Mutating a minibinder against a STAS-like domain protein

The starting design is a 68-residue minibinder that rests its first and third helices against a STAS-like domain-containing protein from Gammaproteobacteria. All structures here are computed, so every effect on binding is a prediction rather than a measurement.

Target sequence: MKTPILFIGDSFSDDPAGRYYTDGDGSGEEFREEVLRPLLSELNNLEINIDKNVEGYGSSFLVEAFGGLIKHGYFQNDELSKKIKISYSNIDYKFYKNKIQSYINEAKYNSEKYISTKSEAQKKGVFKGIIDKSFIQETLNEANGKYKQPHDR

Starting binder sequence: SPYSPRQARVMRLFRVLPSFMSEADRAKARDLAERGAAGDKEAEREGLQFLLDFAKRQTGDDELMKHQ

This is the structural model for those sequences.
């Protein structure tokens, strides 16, 4: 099995920001629930590129997306550390990789029951659902060898 | 922009750094920034150095600093 690479900036958002759906599209909660969980539940390993087309990250996005996987009981700390690899071409992004690793290491396994903010955000009109998630199935198919590299995607 | 791509990315990092700080560190950075904005050049220099030092502690780039 080839380890797939998720490019946050290309596939999810070029301006990931905010903690919850109630902070708008591109939040840490959205990334966790609609991207990371679907991918990690099916994949043994996932590489995540954090620098292509993303100018930077705030702590709320990173802690909710990555720490939240452990806090809400989806993965244990060591289990998650083995499943993901954070990559970057630009050395300045090492700062964000180190923070992600700290949030994964420091999160308390299953310490908080997950209560979604999605419905509230939709009712308030704050969450528009503009991010197309079709890349998730494509990523899973590539990892399983179902797709050849397509022409002109 | 008169900045190199590296300088632009470093300045962008400084924009987000406060979100990673403790309240005590954030209060210190705010105090230095306010005093610098009011014309205190020593506070401005100290504020920039404080941000740089914070970022270095967070990256673990000790291999680049030869003392480790």
């Amino acid at each position: 099995m080839k380890t797939p690479i998720l490019f946050i900036g290309d596939s999810f958002s070029d301006d990931p920001a905010g903690r919850y759906y109630t902070d708008g599209d591109g939040s840490g909660e959205e990334f966790r629930e609609e991207v990371l969980r679907p991918l990690l539940s099916e994949l043994n390993n996932l590489e995540i590129n954090i620098d292509k087309n993303v100018e930077g990250y705030g702590s709320s996005f990173l802690v909710e997306a990555f720490g939240g996987l452990i806090k809400h009981g989806y993965f244990q700390n060591d289990e998650l550390s083995k499943k993901i690899k954070i990559s970057y071409s630009n050395i300045d992004y090492k700062f964000y990789k180190n923070k992600i690793q700290s949030y994964i290491n420091e999160a308390k396994y299953n310490s908080e029951k997950y209560i979604s903010t999605k419905s509230e955000a939709q009712k308030k009109g704050v969450f528009k659902g503009i991010i197309d998630k079709s890349f998730i199935q494509e990523t899973l198919n590539e990892a399983n060898g179902k797709y050849k590299q397509p022409h002109d995607r | 922009s008169p900045y190199s791509p590296r300088q632009a990315r470093v300045m962008r990092l400084f924009r987000v750094l406060p979100s990673f700080m403790s309240e005590a560190d954030r209060a210190k950075a705010r105090d230095l920034a306010e005093r610098g904005a009011a014309g205190d050049k020593e506070a401005e220099r100290e504020g920039l150095q404080f941000l740089l030092d914070f970022a270095k502690r967070q990256t673990g780039d000790d291999e680049l600093m030869k003392h480790q």

On binder helix 1, Leu13, Val16, Leu17 and Phe20 cover a largely aromatic target surface that includes Tyr57, Phe95 and Tyr96. Binder Arg6 and Arg9 form salt bridges with target Asp92, and binder Arg15 with target Glu55. From helix 3, Gln58 and Thr59 meet target Phe95 and Asn98, while Asp61 in the following loop pairs with target Lys94.

1. Mutating glutamine 58 to asparagine decreases predicted affinity. The glutamine, on helix 3, lies against target Phe95 and hydrogen bonds to Lys99 and, through its backbone, Asn98. Asparagine is one carbon shorter and may not reach as well, although the variant cannot be placed reliably enough to tell.

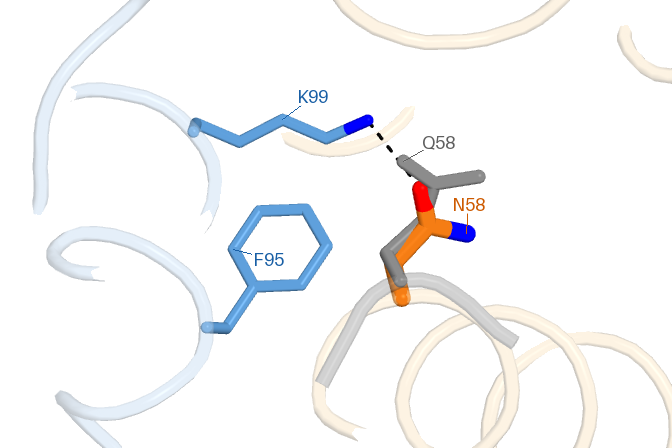
Glutamine 58 to asparagine, with the old side chain gray, the new one orange, and target Phe95 and Lys99 blue. These views use one predicted model apiece and draw its polar contacts as dashes; a bond that most other predictions lack is treated as absent in the text.

2. With valine 16 to isoleucine, the design is expected to be a much stronger binder. Valine touches target Tyr57 and Tyr96, whereas isoleucine packs against Asp92, Tyr93, Phe95 and Tyr96, and its backbone hydrogen bonds to Tyr96. The extra carbon probably fills this aromatic site better. Along helix 1, Arg12 trades its packing on target Glu55 for contact with Asn90, and binder Leu13 moves from the aromatic rings to target Asp92. This becomes the best design so far.

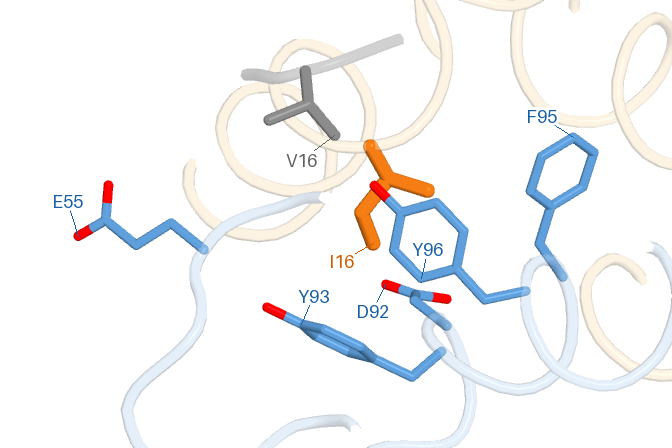
Valine 16 to isoleucine near target Glu55, Asp92, Tyr93, Phe95 and Tyr96, with the old binder laid onto the new pose.

3. Changing phenylalanine 20 to glutamate is predicted to be very damaging. The ring extends from helix 1 to target Ser59, Phe95, Tyr96 and Lys99, and the variant has no dependable pose. Losing aromatic packing and burying a charge likely cost more than pairing with the lysine could repay.

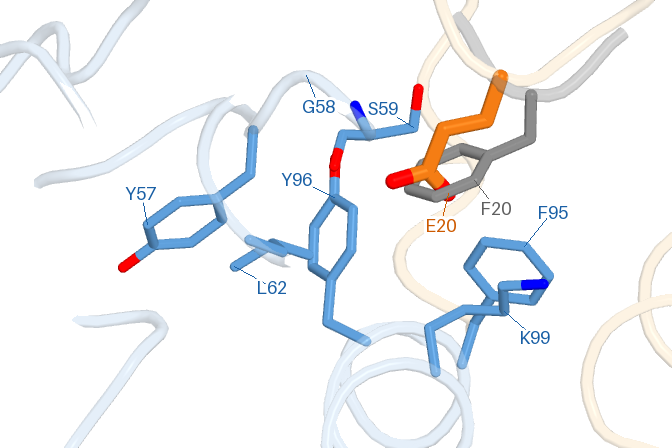
Phenylalanine 20 to glutamate, overlaid on the earlier pose, with target Ser59, Phe95, Tyr96 and Lys99.

4. The arginine 12 to valine variant is far inferior by the score. In the best design so far, this helix 1 arginine hydrogen bonds to target Asn90 and forms a salt bridge with Asp92. A short, nonpolar side chain can do neither, which may explain why the binder's placement becomes uncertain.

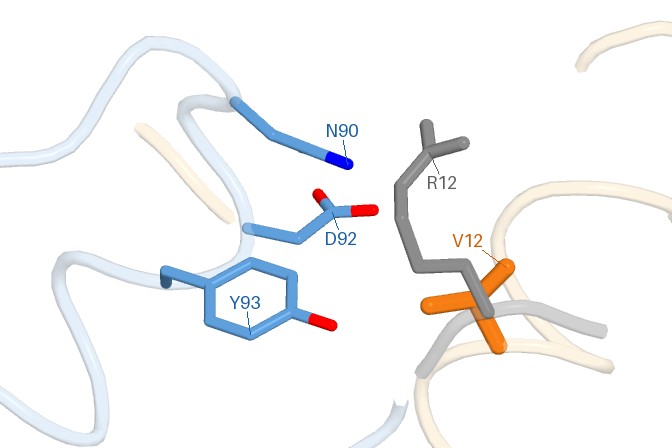
Arginine 12 to valine beside target Asn90, Asp92 and Tyr93.

5. On mutating serine 19 to arginine, predicted affinity decreases sharply. The serine, on helix 1, hydrogen bonds to the target backbone at Tyr57 and Ser59. So close an approach probably leaves little room for arginine, and no convincing complex emerges.

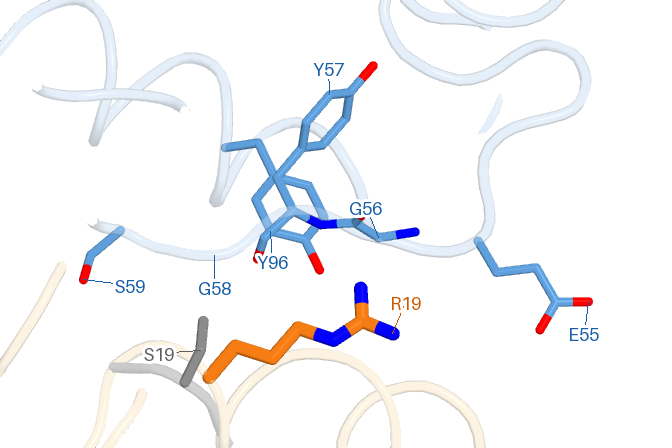
Serine 19 to arginine, with target Glu55 through Ser59 and Tyr96.

6. Changing aspartate 61 to serine is expected to give a much weaker binder. From its loop, the aspartate makes a salt bridge with target Lys94 and a hydrogen bond with Asn98. Serine lacks the charge and has less reach, a plausible reason that the variant finds no clear seat on the target.

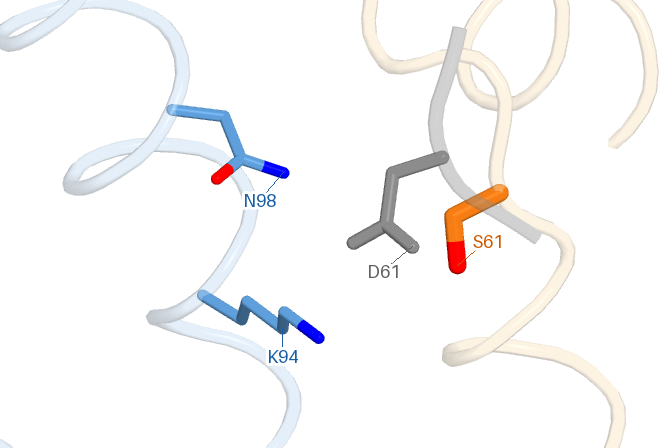
Aspartate 61 to serine next to target Lys94 and Asn98.

7. Mutation of arginine 9 to leucine is predicted to be severely damaging. This helix 1 arginine rests against target Asp92 and pairs with its charge. Leucine suits a helix but offers a carboxylate no partner. The new pose is unreliable, so the lost salt bridge is only a likely cause.

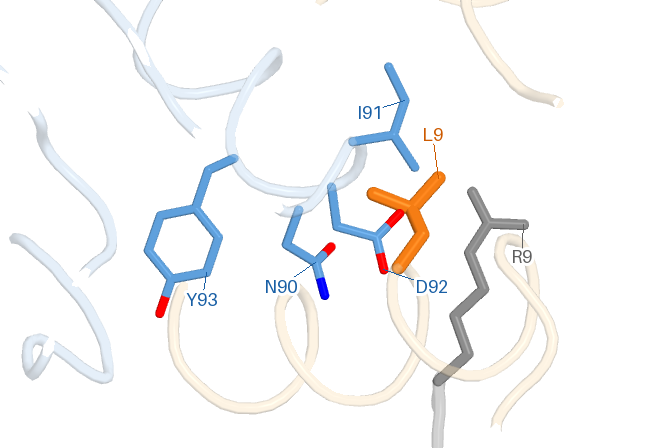
Arginine 9 to leucine, overlaid on the earlier pose, with target Asn90 through Tyr93.

8. The leucine 13 to isoleucine variant is markedly inferior by the score. Leucine touches only target Asp92, and the variant cannot be positioned with confidence, so contacts do little to explain the size of the loss. Branching next to the backbone may fit poorly at this point in helix 1.

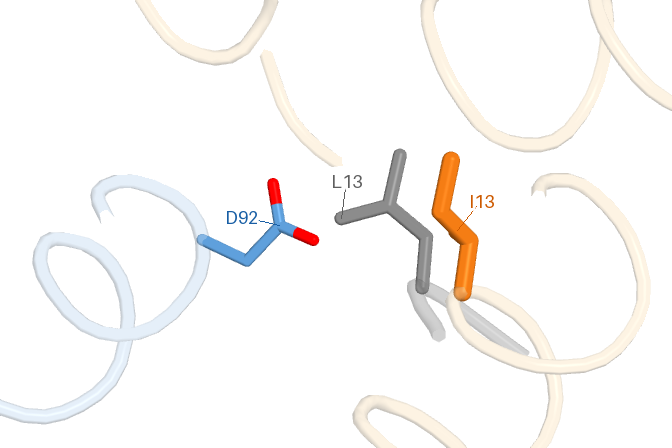
Leucine 13 to isoleucine beside target Asp92.

9. With isoleucine 16 to tryptophan, predicted affinity decreases greatly. The large ring leaves the site formed by target Asp92, Tyr93, Phe95 and Tyr96 and lies on the loop at Gly56, Tyr57 and Gly58. The binder shifts, giving its Phe20 more contacts but separating its Arg12 from target Asn90. Tryptophan appears too bulky for the space isoleucine fills.

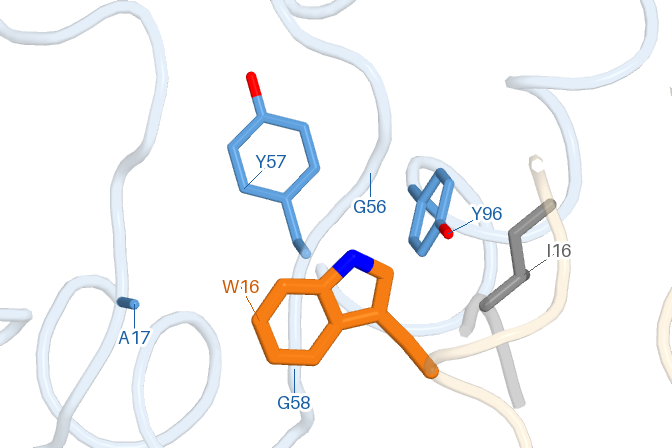
Isoleucine 16 to tryptophan near target Gly56, Tyr57, Gly58 and Tyr96, with the old binder laid onto the new pose.

10. Mutating threonine 59 to serine is expected to make a far weaker binder. Threonine, on helix 3, packs against target Phe95 and Asn98. Serine stays against Asn98 and hydrogen bonds to it, but loses Phe95. Binder Leu64 also gains contact with target Ile91, yet neither gain seems to replace a methyl group against the aromatic ring.

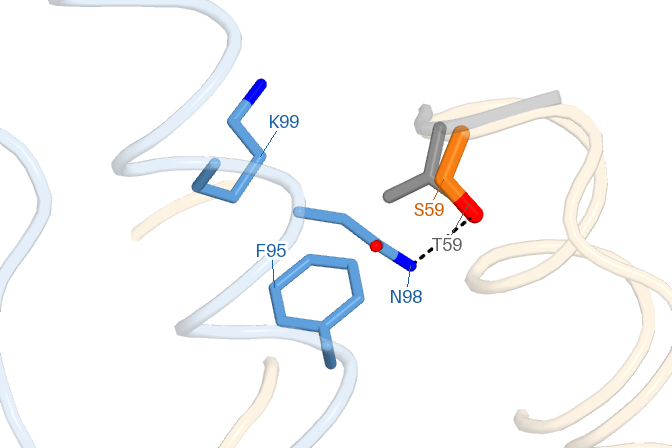
Threonine 59 to serine, with target Phe95, Asn98 and Lys99.

11. Changing phenylalanine 20 to valine is predicted to be highly damaging. Valine is nonpolar but probably too short to span target Ser59, Phe95, Tyr96 and Lys99 as the ring does, and no trustworthy pose results. Hydrophobic character alone does not seem sufficient here.

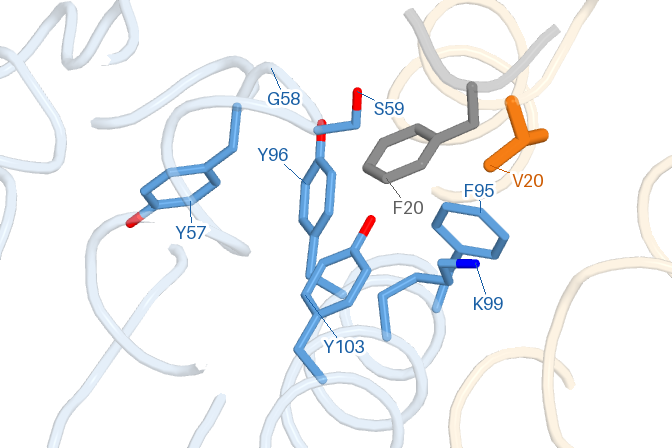
Phenylalanine 20 to valine, overlaid on the earlier pose, among target Ser59, Phe95, Tyr96 and Lys99.

12. For arginine 12 to methionine, predicted affinity decreases steeply. Methionine keeps much of arginine's length but lacks the charged group that engages target Asn90 and Asp92, and the binding arrangement is left in doubt. Together with the valine result, this suggests that the polar tip is what matters.

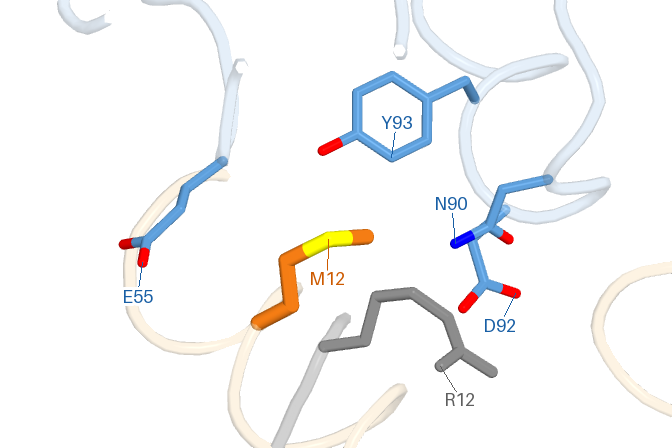
Arginine 12 to methionine near target Glu55, Asn90, Asp92 and Tyr93.

13. The isoleucine 16 to phenylalanine variant is greatly inferior by the score. Like tryptophan, the ring abandons the site around target Tyr93 and Tyr96 for the Gly56 to Gly58 loop. Binder Arg15 gains a salt bridge with target Asp15, but binder Arg9 no longer packs against target Asp92, and binder Arg12 loses target Asn90. Both aromatic replacements point to a size limit.

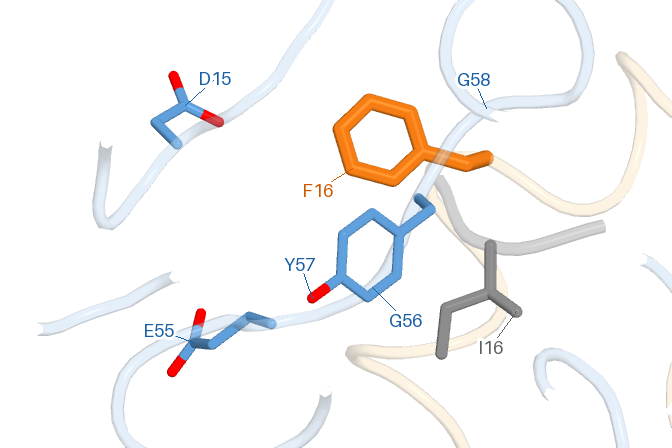
Isoleucine 16 to phenylalanine near target Asp15 and Glu55 through Gly58, with the old binder laid onto the new pose.

14. With phenylalanine 20 to leucine, the design is expected to be a much weaker binder. Leucine is larger than valine, yet it too yields no credible complex. The surface around target Phe95 and Tyr96 seems to need the breadth of a flat ring.

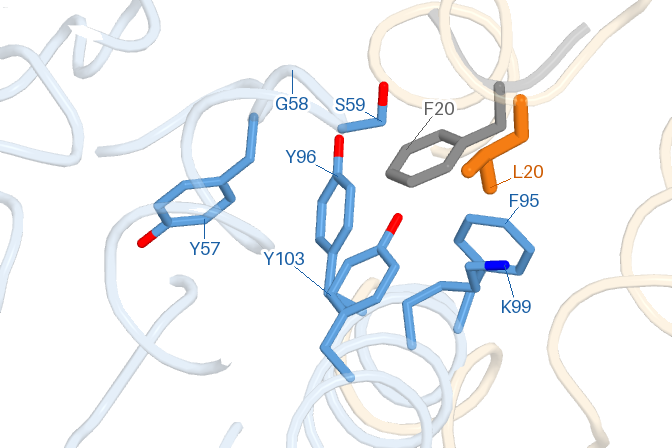
Phenylalanine 20 to leucine, overlaid on the earlier pose, with target Ser59, Phe95, Tyr96 and Lys99.

15. Mutating glutamine 58 to glutamate is predicted to be advantageous. Glutamate keeps the contact with target Phe95, packs against Lys99 and turns the hydrogen bond with that lysine into a salt bridge. Binder Phe54 also comes to touch target Phe95. Unlike asparagine, glutamate preserves the reach while adding a complementary charge, which likely accounts for the gain. It joins Ile16 in the best design so far.

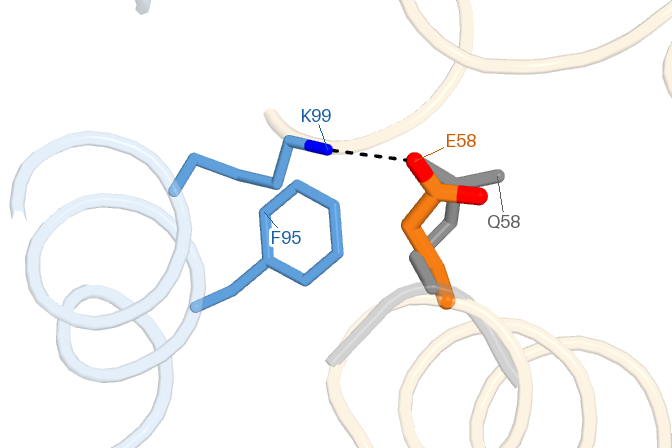
Glutamine 58 to glutamate beside target Phe95 and Lys99.

16. When phenylalanine 20 to leucine is repeated with Glu58 in place, predicted affinity again decreases sharply. Phenylalanine still contacts target Ser59, Phe95, Tyr96 and Lys99 in this background, and leucine again leaves the pose unresolved. The new salt bridge apparently cannot make up for the ring.

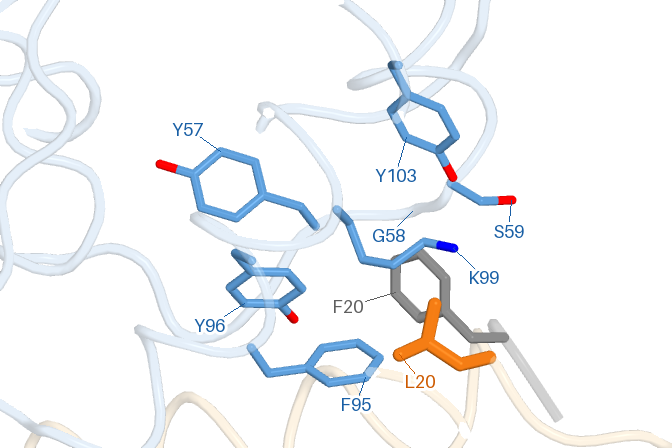
Phenylalanine 20 to leucine in the Glu58 design, overlaid on the earlier pose, with target Ser59, Phe95, Tyr96 and Lys99.

17. The isoleucine 16 to leucine variant is superior by the score. Leucine retains target Asp92, Tyr93 and Tyr96, including the backbone hydrogen bond, but gives up Phe95. Binder Arg15 gains a hydrogen bond to the backbone of target Glu55, while binder Arg12 loses target Asn90. These trades do not clearly explain the gain, though the same volume may fit better when branched farther out. Leu16 is carried forward with Glu58.

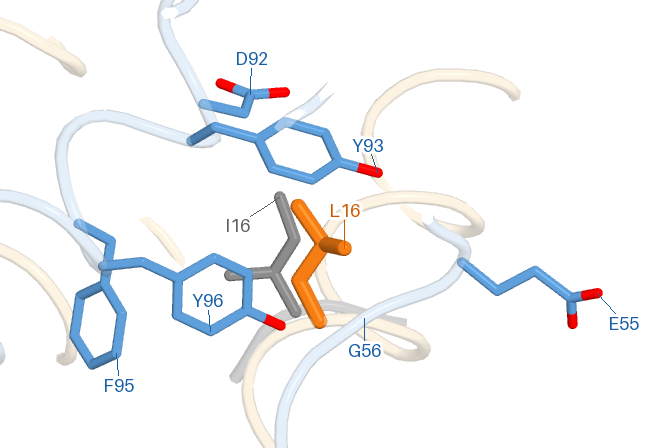
Isoleucine 16 to leucine among target Glu55, Asp92, Tyr93, Phe95 and Tyr96.

18. Changing leucine 64 to alanine is predicted to be very damaging. This leucine, in the loop after helix 3, leans on target Asp92. Alanine removes most of that packing surface, perhaps loosening the loop, and the variant has no well-defined placement.

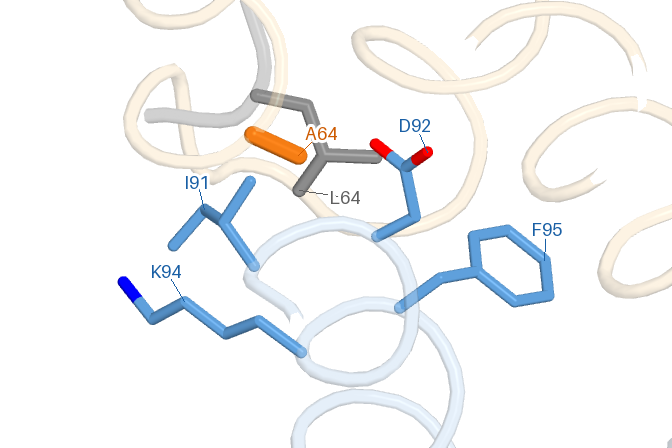
Leucine 64 to alanine, overlaid on the earlier pose, with target Ile91, Asp92, Lys94 and Phe95.

19. Mutating leucine 64 to lysine is expected to give a far weaker binder. Lysine could in principle pair with target Asp92, which the leucine touches, but no reliable complex appears. Read alongside alanine, this suggests that the position needs nonpolar bulk.

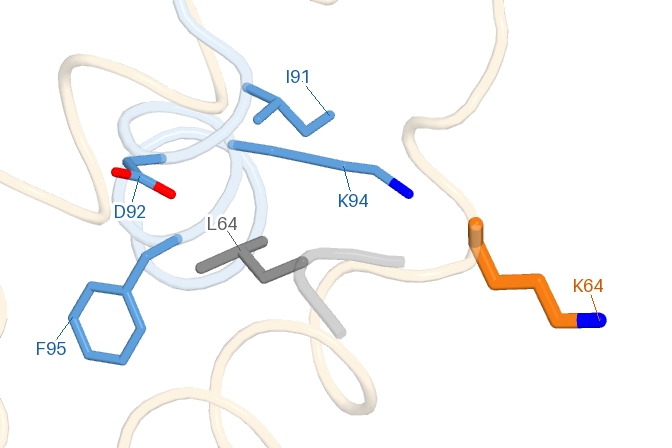
Leucine 64 to lysine, overlaid on the earlier pose, with target Ile91, Asp92, Lys94 and Phe95.

The best design overall carries valine 16 to leucine, reached by way of isoleucine, and glutamine 58 to glutamate. It is expected to be a much stronger binder than the starting design, and its interface is modeled with confidence.

Final binder sequence: SPYSPRQARVMRLFRLLPSFMSEADRAKARDLAERGAAGDKEAEREGLQFLLDFAKRETGDDELMKHQ

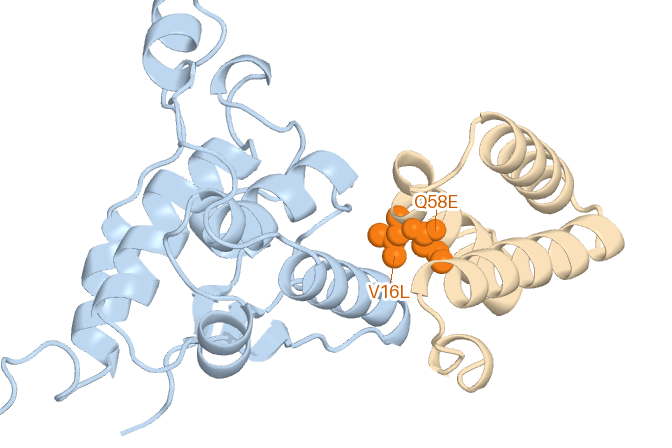
The final complex, with the target pale blue, the binder pale orange, and the changed side chains Leu16 and Glu58 as orange spheres.

The predictions favor a binder that covers target Tyr93, Phe95 and Tyr96 with closely fitted nonpolar side chains. Binder position 16 does best with leucine, followed by isoleucine, and position 20 with phenylalanine. Leucines at 13 and 64 and threonine at 59 are preferred over the replacements tried.

Around this core, the predictions favor complementary charges: binder arginines at 9 and 12 for target Asp92, glutamate at 58 for target Lys99, and aspartate at 61 for target Lys94. A small serine at 19 suits the close approach to the target backbone. They argue against aromatic rings at 16, aliphatic or acidic replacements at 20, arginine at 19, shorter side chains at 58, 59 or 64, lysine at 64, and removal of these salt bridges.